# Mutating a minibinder against UPF0102 protein B5M48_01340

On the bacterial UPF0102 protein B5M48_01340, a helix and the loops around it form a surface of leucines and aromatic rings, interspersed with polar side chains and lysines. A 72-residue minibinder was modelled covering this surface with two helices of its own.

Target sequence: MGFKRGEMLSKIEFGKLGEELAVAFLKREGCRIIEQNYKCLFGEIDIIARFKKTLIFAEVKTRHPSHLGLPQEAVDKRKQEQIAKTALHYLATHQLLKKPARFDVLSILVNPDGSKEVEWLKDAFPLPERYSY

Starting binder sequence: METITLKVKKRHIPDFDLLIANVQIQSGKSAFSAKYKEDPDSEDAELTVTYDGEKLTEFGSLILEAIIILSQ

In silico complex, binder last:
């Protein structure tokens, strides 16, 4: 079944497309996908992946053409804190607190002609400092 | 034994309970205990943790630090 002319993807379908593209992209780049849509009561994380020995907590931002001219690849501070708390909970409950980890953003632009542009913002914001010796 | 009192949102108690259980699995119940004091008129609860720093394992200590961070 082809996509009809003039029909726009729903918000939900658009988000799912972005996540599918992000997963495919990360796999092509050599990552192993560990989990998608991890949730706890502090928040949620779109993709948890591993590249070599590093855990990647990835936020996916899917953009519509109407967002052109807005440099909104950054995750605001409130969202950063939500993601960081959720990641900390994941690490603590899976005994991964000593593993190297970072936060990435995958910005997906879906153009009207169907072309897609993926930007991988590695280490996009810091993990909250943990107490250490 | 040391005692720390933390303010946590009531809605987050299930997640804190999981972390508390993991400290106890890592280090033993004699090394770590926790209790809540709730006020029915508040969105917050008091989480009091009691621990023996010499008995906590390294992972137990890291999870306790996570509990403290997440309560902030």
């Amino acid at each position: 079944m082809g996509f009809k002319r003039g029909e726009m993807l729903s918000k939900i379908e658009f988000g799912k497309l972005g996540e599918e593209l992000a997963v495919a992209f990360l796999k092509r780049e050599g990552c192993r996908i560990i989990e998608q849509n991890y949730k706890c009561l502090f928040g949620e994380i779109d993709i948890i992946a591993r590249f070599k020995k590093t855990l990647i907590f990835a936020e996916v931002k899917t953009r519509h053409p109407s967002h052109l001219g807005l440099p909104q690849e950054a995750v605001d501070k409130r969202k950063q804190e939500q993601i960081a708390k959720t990641a900390l909970h994941y690490l603590a409950t899976h005994q991964l607190l000593k593993k190297p980890a970072r936060f990435d953003v995958l910005s997906i632009l879906v153009n009207p002609d169907g072309s897609k542009e993926v930007e991988w913002l590695k280490d996009a914001f810091p993990l909250p400092e943990r107490y250490s010796y | 034994m040391e005692t720390i009192t933390l303010k946590v949102k009531k809605r987050h108690i299930p997640d804190f309970d999981l972390l508390i259980a993991n400290v106890q699995i890592q280090s033993g119940k004699s090394a770590f205990s926790a209790k809540y004091k709730e006020d029915p008129d508040s969105e917050d609860a008091e989480l009091t943790v009691t621990y023996d720093g010499e008995k906590l394992t390294e992972f137990g200590s890291l999870i306790l630090e996570a509990i403290i961070i997440l309560s902030q």

At the outset, binder helix 1 lay against target loop residues L41 and F42 and ran past H89, T93 and Q95. Binder helix 2 stretched from target K98 across L97 and L88 to K85. A script chose the mutations, and each step was built on and compared with the current lead, the best design up to that point. All structures and binding effects here were inferred by computation rather than observed.

## Step 1: E58D

E58D, in binder helix 2, was predicted to be neutral. Glutamate had formed a salt bridge with target K98, whereas the shorter aspartate only grazed that lysine. The salt bridge therefore seemed to contribute little, and the starting design remained the current lead.

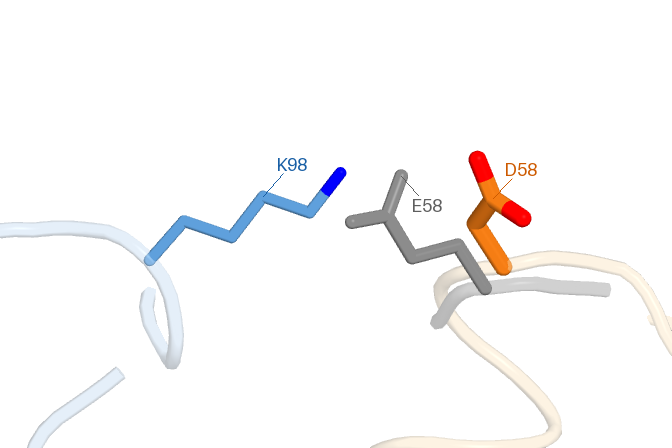
E58D is shown beside target K98, with the old side chain in gray, the new one in orange and the target in blue. Dashes in these pictures mark polar contacts in a single prediction; the text goes by what most predictions agree on, which may be fewer bonds.

## Step 2: F16R

With F16R in helix 1, predicted binding was much weaker. The binder's phenylalanine had rested against target F42, and the arginine variant could not be placed reliably on the target. A flexible, charged side chain was probably a poor substitute for a ring at this nonpolar contact.

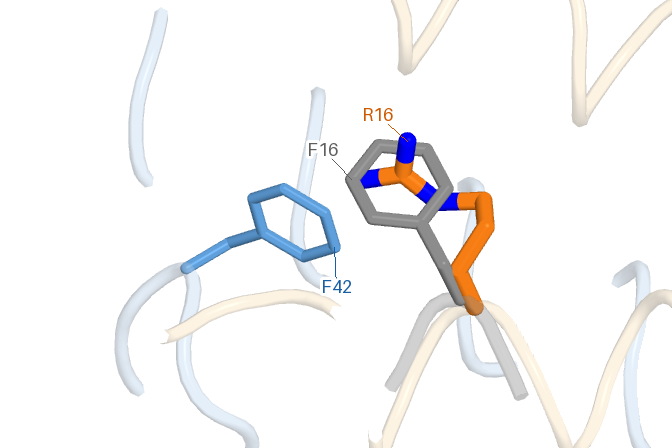
F16R is shown with target F42.

## Step 3: D15E/I67T

The double mutation D15E/I67T gave much higher predicted affinity and became the current lead. In helix 1, D15 had touched target L41, F42 and H89 and hydrogen-bonded to the L41 backbone. Glutamate, one carbon longer, kept all of this while reaching target C40 and adding a hydrogen bond to H89.

Position 67, in helix 2, made no lasting target contact as either residue. The new contacts made E15 a tempting explanation, but the mutations arrived together, so neither could be credited alone.

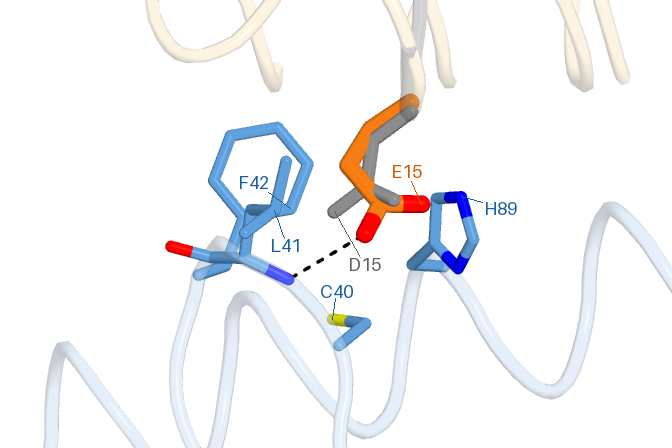
D15E is shown among target C40, L41, F42 and H89.

## Step 4: E15Q

E15Q was predicted to be highly deleterious. Glutamate had hydrogen-bonded to target H89 and the L41 backbone, but with glutamine no trustworthy binding arrangement emerged. The two side chains are nearly the same size, which suggested that the site depended on the carboxylate's charge or its ability to accept hydrogen bonds.

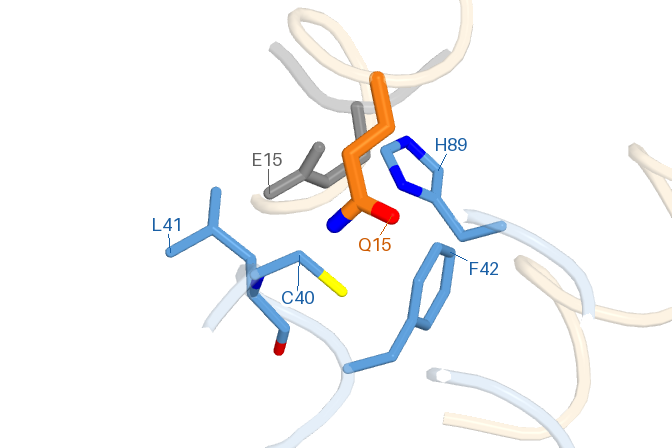
E15Q is overlaid on the earlier design's pose, with target C40, L41, F42 and H89.

## Step 5: F16L

The predicted effect of F16L was strongly negative. With the ring that had met target F42 gone, the binder's placement became uncertain. Leucine is also hydrophobic, so phenylalanine's size or flat aromatic face probably mattered beyond simple greasiness.

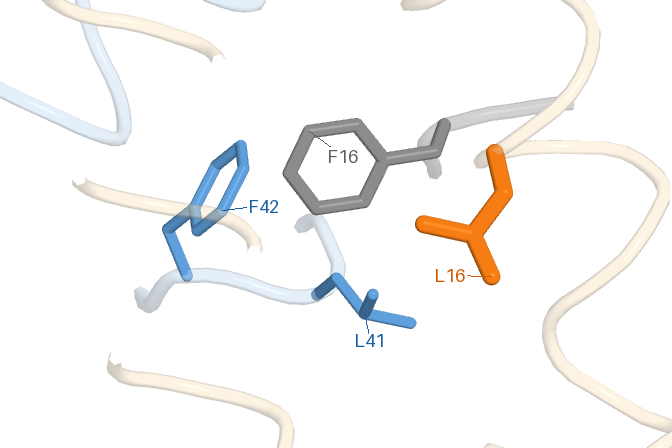
F16L is shown near target L41 and F42.

## Step 6: F59D/I63M

Predicted affinity was lower with F59D/I63M, both in helix 2. F59 had lain against target Q95 and K98, and aspartate replaced that packing with a salt bridge to K98. I63 had only brushed target A92 and L97, while methionine settled against Q95 and L97. The new interactions may not have repaid the loss of a large nonpolar side chain, though either mutation could have been responsible.

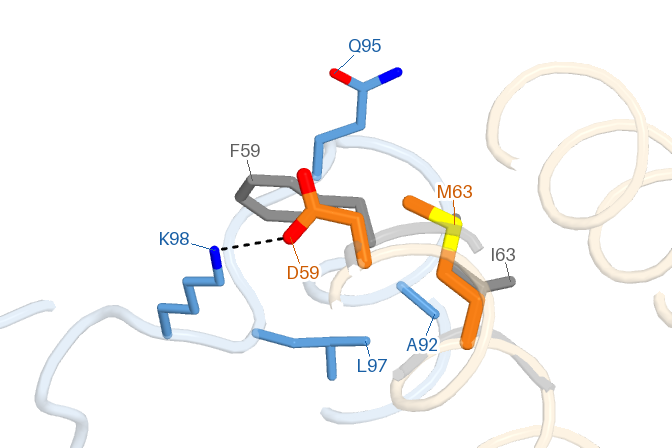
F59D and I63M are shown with target A92, Q95, L97 and K98.

## Step 7: F59Y

F59Y was predicted to be harmless, but offered no clear gain and was not kept. Tyrosine met target Q95 and K98 just as phenylalanine had. The ring apparently did the same job, and the added hydroxyl found no hydrogen bond to the target.

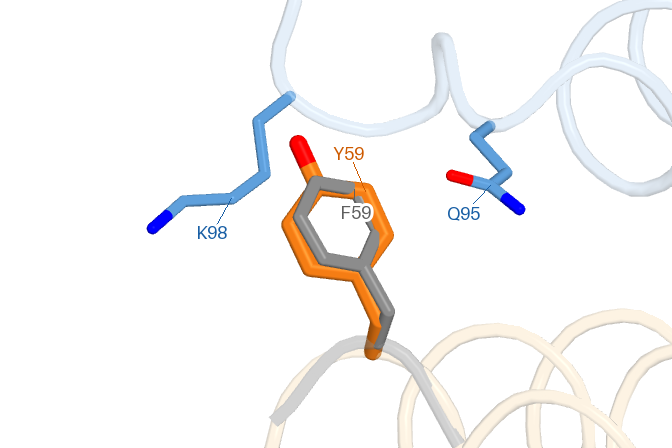
F59Y is shown beside target Q95 and K98.

## Step 8: F59M

Predicted binding was stronger with F59M, which joined D15E/I67T in the current lead. Methionine preserved the contacts with target Q95 and K98 and also reached L97, perhaps because a flexible chain could follow this loop more closely than a rigid ring.

Contacts shifted on helix 1 as well. Target T93 now met binder L19 and N22 in place of L18, and N22 gained a hydrogen bond to target Q95. Some of the benefit may have come from this wider adjustment.

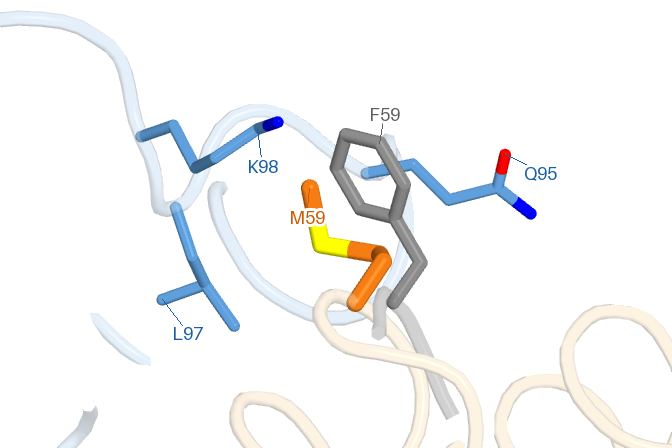
F59M is shown with target Q95, L97 and K98.

## Step 9: A66K

A66K, in helix 2, was predicted to be very harmful. Alanine had sat against target L88. Lysine kept that contact, reached target L97 and hydrogen-bonded to the S132 backbone, but binder I69 lost its hold on L88. Despite the added interactions, a long, charged side chain probably crowded a hydrophobic spot better suited to a methyl group.

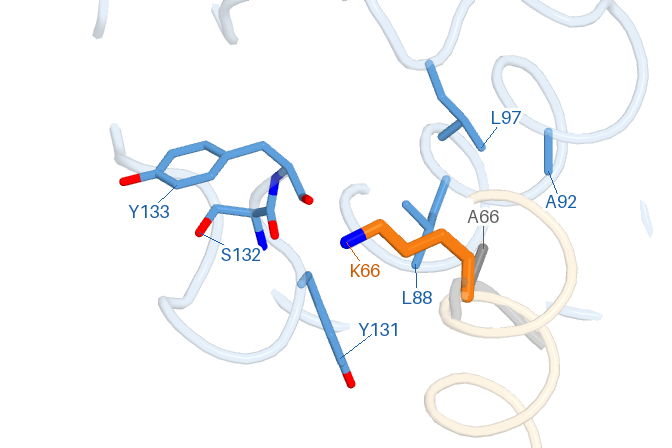
A66K is shown among target L88, A92, L97, Y131, S132 and Y133.

## Step 10: E65R

E65R, in helix 2, had a positive predicted effect and was carried into the current lead. Glutamate had made no persistent target contact, whereas arginine lay against target Y133. Binder I69 also gained contact with Y133, while binder L62 lost it and binder H12 parted from target L41. Arginine's long chain and flat, positive tip often pair well with aromatic rings, which may explain the gain.

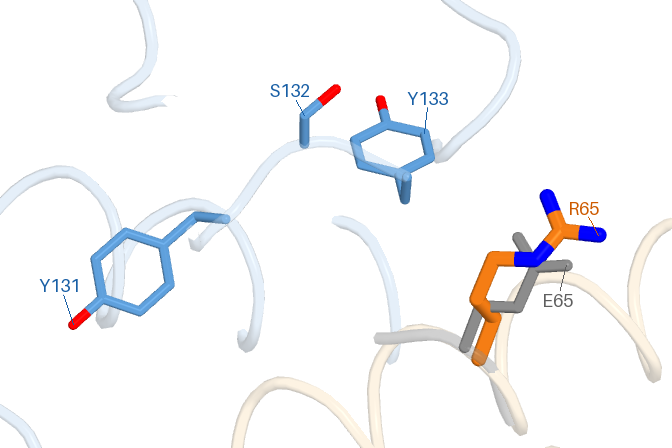
E65R is shown near target Y131, S132 and Y133.

## Step 11: F16I

F16I led to lower predicted affinity. Isoleucine did not maintain phenylalanine's contact with target F42, and on the other helix, binder R65 came away from target Y133. As with arginine and leucine, the likely problem was the missing aromatic ring.

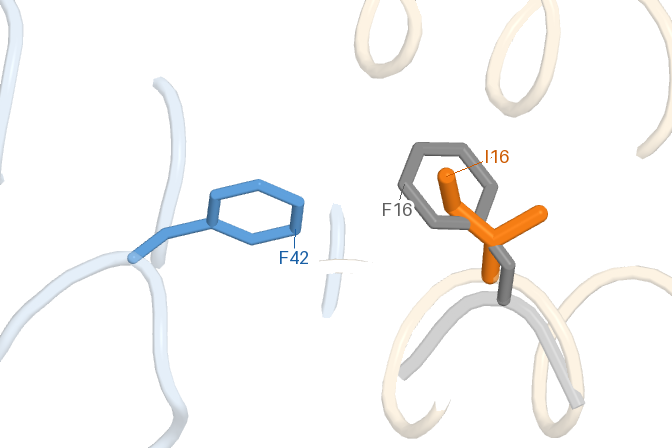
F16I is shown beside target F42.

## Step 12: H12N

H12N, in helix 1, left predicted binding about the same and was not adopted. Asparagine touched target F42 as histidine had, suggesting that this contact did not require a ring.

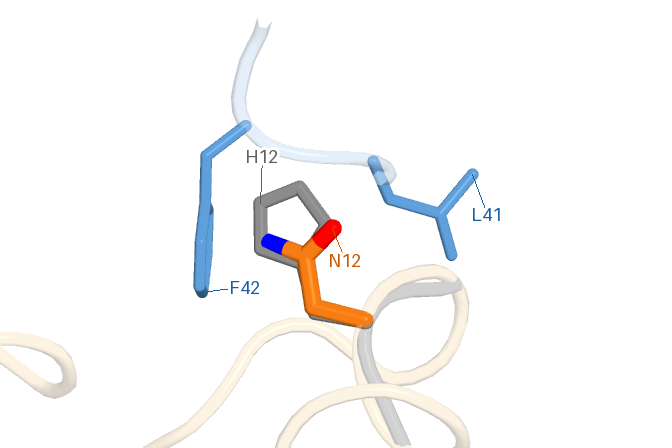
H12N is shown with target L41 and F42.

## Step 13: L19F

For L19F in helix 1, predicted affinity was much lower. Leucine had fitted against target H89 and T93, while phenylalanine met H89 and A92. Nearby, binder P14 lost target L41, and binder E15 lost both its C40 contact and its hydrogen bond to the L41 backbone. The bulkier ring may have levered the helix away from that loop.

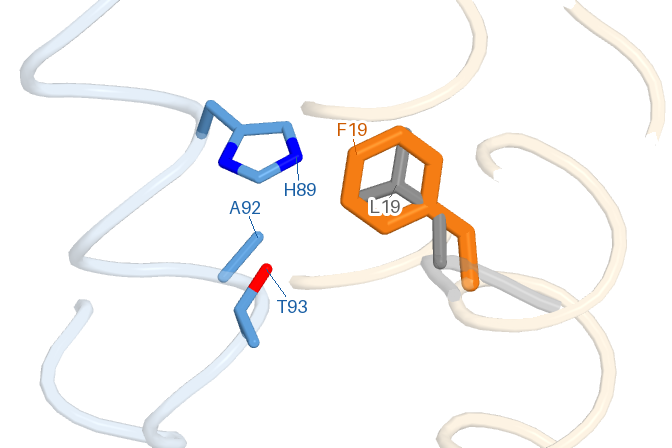
L19F is shown among target H89, A92 and T93.

## Step 14: L62Y

L62Y, in helix 2, was predicted to be strongly deleterious. Leucine had nestled against target L97 and K98, but the tyrosine variant yielded no dependable model of the complex. A larger ring with a polar tip may not have fitted, though there were no reliable new contacts to confirm this.

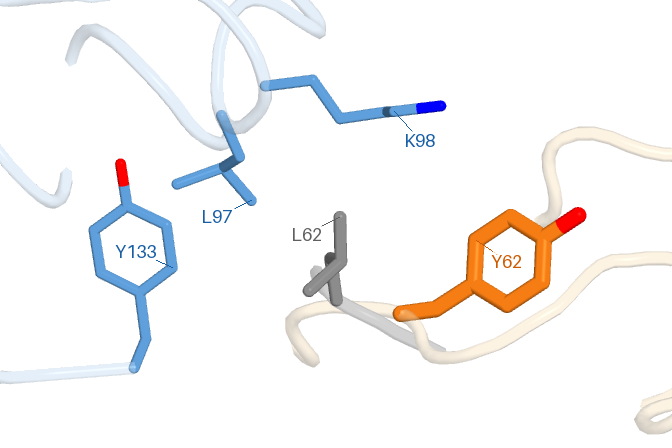
L62Y is overlaid on the earlier design's pose, with target L97, K98 and Y133.

## Step 15: S30G

The predicted effect of S30G, in a binder loop, was neutral, and the current lead kept serine. Neither residue made sustained contact with the target, consistent with a position that had little say in the interface.

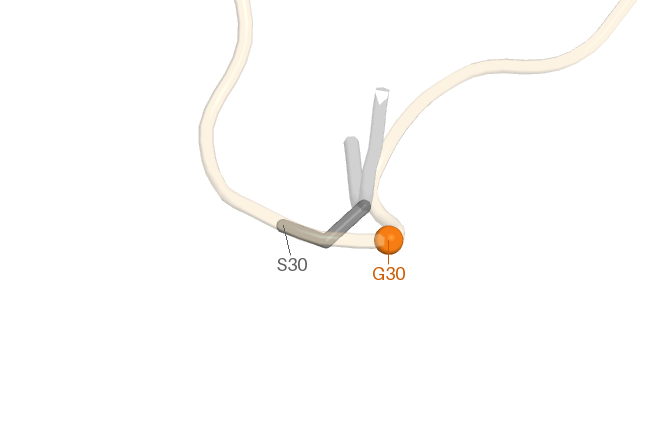
S30G is shown with no target residue close enough to draw.

## Step 16: E15D

Restoring aspartate with E15D left predicted affinity essentially unchanged, so glutamate stayed. Aspartate retained the contacts with target C40, L41, F42 and H89 and the hydrogen bond to the L41 backbone. It bonded to H89 through its own backbone, and binder H12 regained target L41.

Either acid thus served in this background. That cautioned against crediting step 3 to glutamate's length alone: I67T may have contributed, or later mutations may have made the length less important.

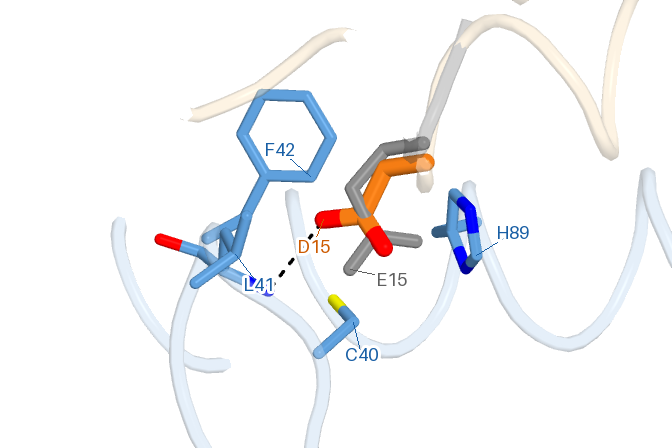
E15D is shown among target C40, L41, F42 and H89.

## Step 17: R65K

R65K was predicted to be neutral, and the current lead retained arginine. Lysine took over the contact with target Y133, suggesting that a long, positively charged side chain was enough without arginine's particular tip.

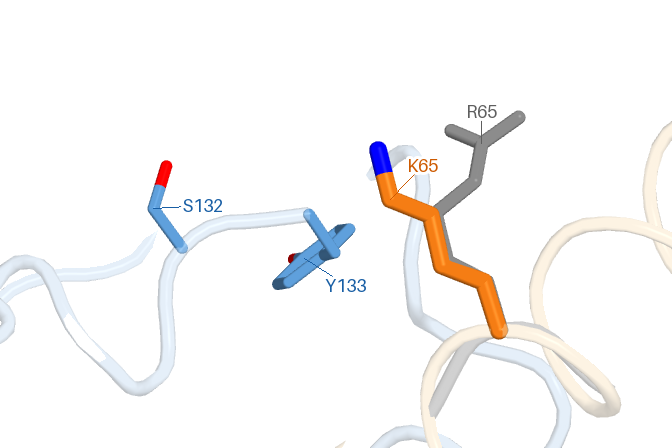
R65K is shown beside target S132 and Y133.

## Step 18: L70T

With L70T in helix 2, predicted binding was far weaker. Leucine had spanned target F42, K85, L88 and H89, while the smaller, more polar threonine reached only F42. Binder A66 also lost target L88, and binder L19 and N22 lost their packing against T93.

A contact from binder H12 to target L41 and a hydrogen bond from binder R65 to the target S132 backbone did not compensate. Leucine appeared to be a hydrophobic anchor between the target's loop and helix.

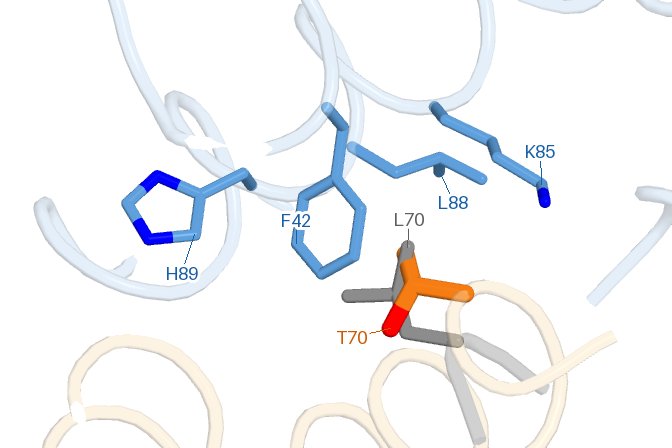
L70T is shown with target F42, K85, L88 and H89.

## The final design: D15E/F59M/E65R/I67T

The best design was the one reached in step 10. Its predicted affinity was much higher than that of the starting binder, and its interface was modelled with confidence.

Final binder sequence: METITLKVKKRHIPEFDLLIANVQIQSGKSAFSAKYKEDPDSEDAELTVTYDGEKLTEMGSLILRATIILSQ

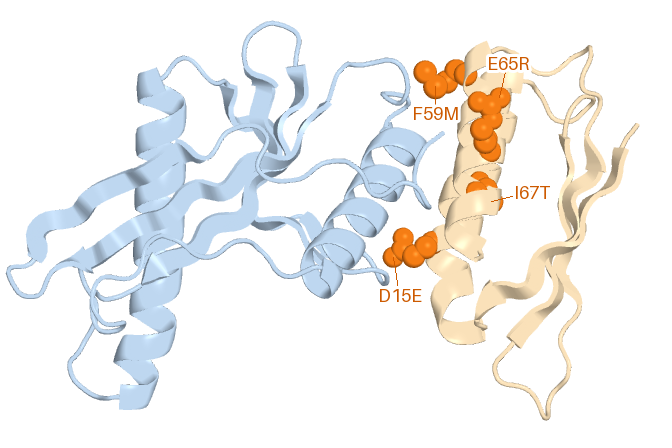
The whole final complex is shown with the target in pale blue, the binder in pale orange and the side chains of D15E/F59M/E65R/I67T as orange spheres.

## What this target wants from a binder

On binder helix 1, the predictions favored an acid at position 15, hydrogen-bonded to target H89 and the L41 backbone, next to phenylalanine at 16 against target F42. Leucine at 19 suited the space by target H89 and T93.

On helix 2, they favored nonpolar side chains of fitting size: methionine at 59 and leucine at 62 along target L97 and K98, alanine at 66 against L88, and leucine at 70 bridging F42 and the target helix. Arginine or lysine at 65 suited target Y133. Threonine at 67 was carried along, but its own effect was never isolated, and positions 12, 30 and 58 tolerated the changes tried.

The predictions argued against swapping the acid at 15 for an amide, removing the ring at 16, putting bulky aromatics at 19 or 62, placing a long charged residue at 66, or making 70 small and polar. They also gave reason not to chase a new hydrogen bond or salt bridge at the expense of existing hydrophobic packing.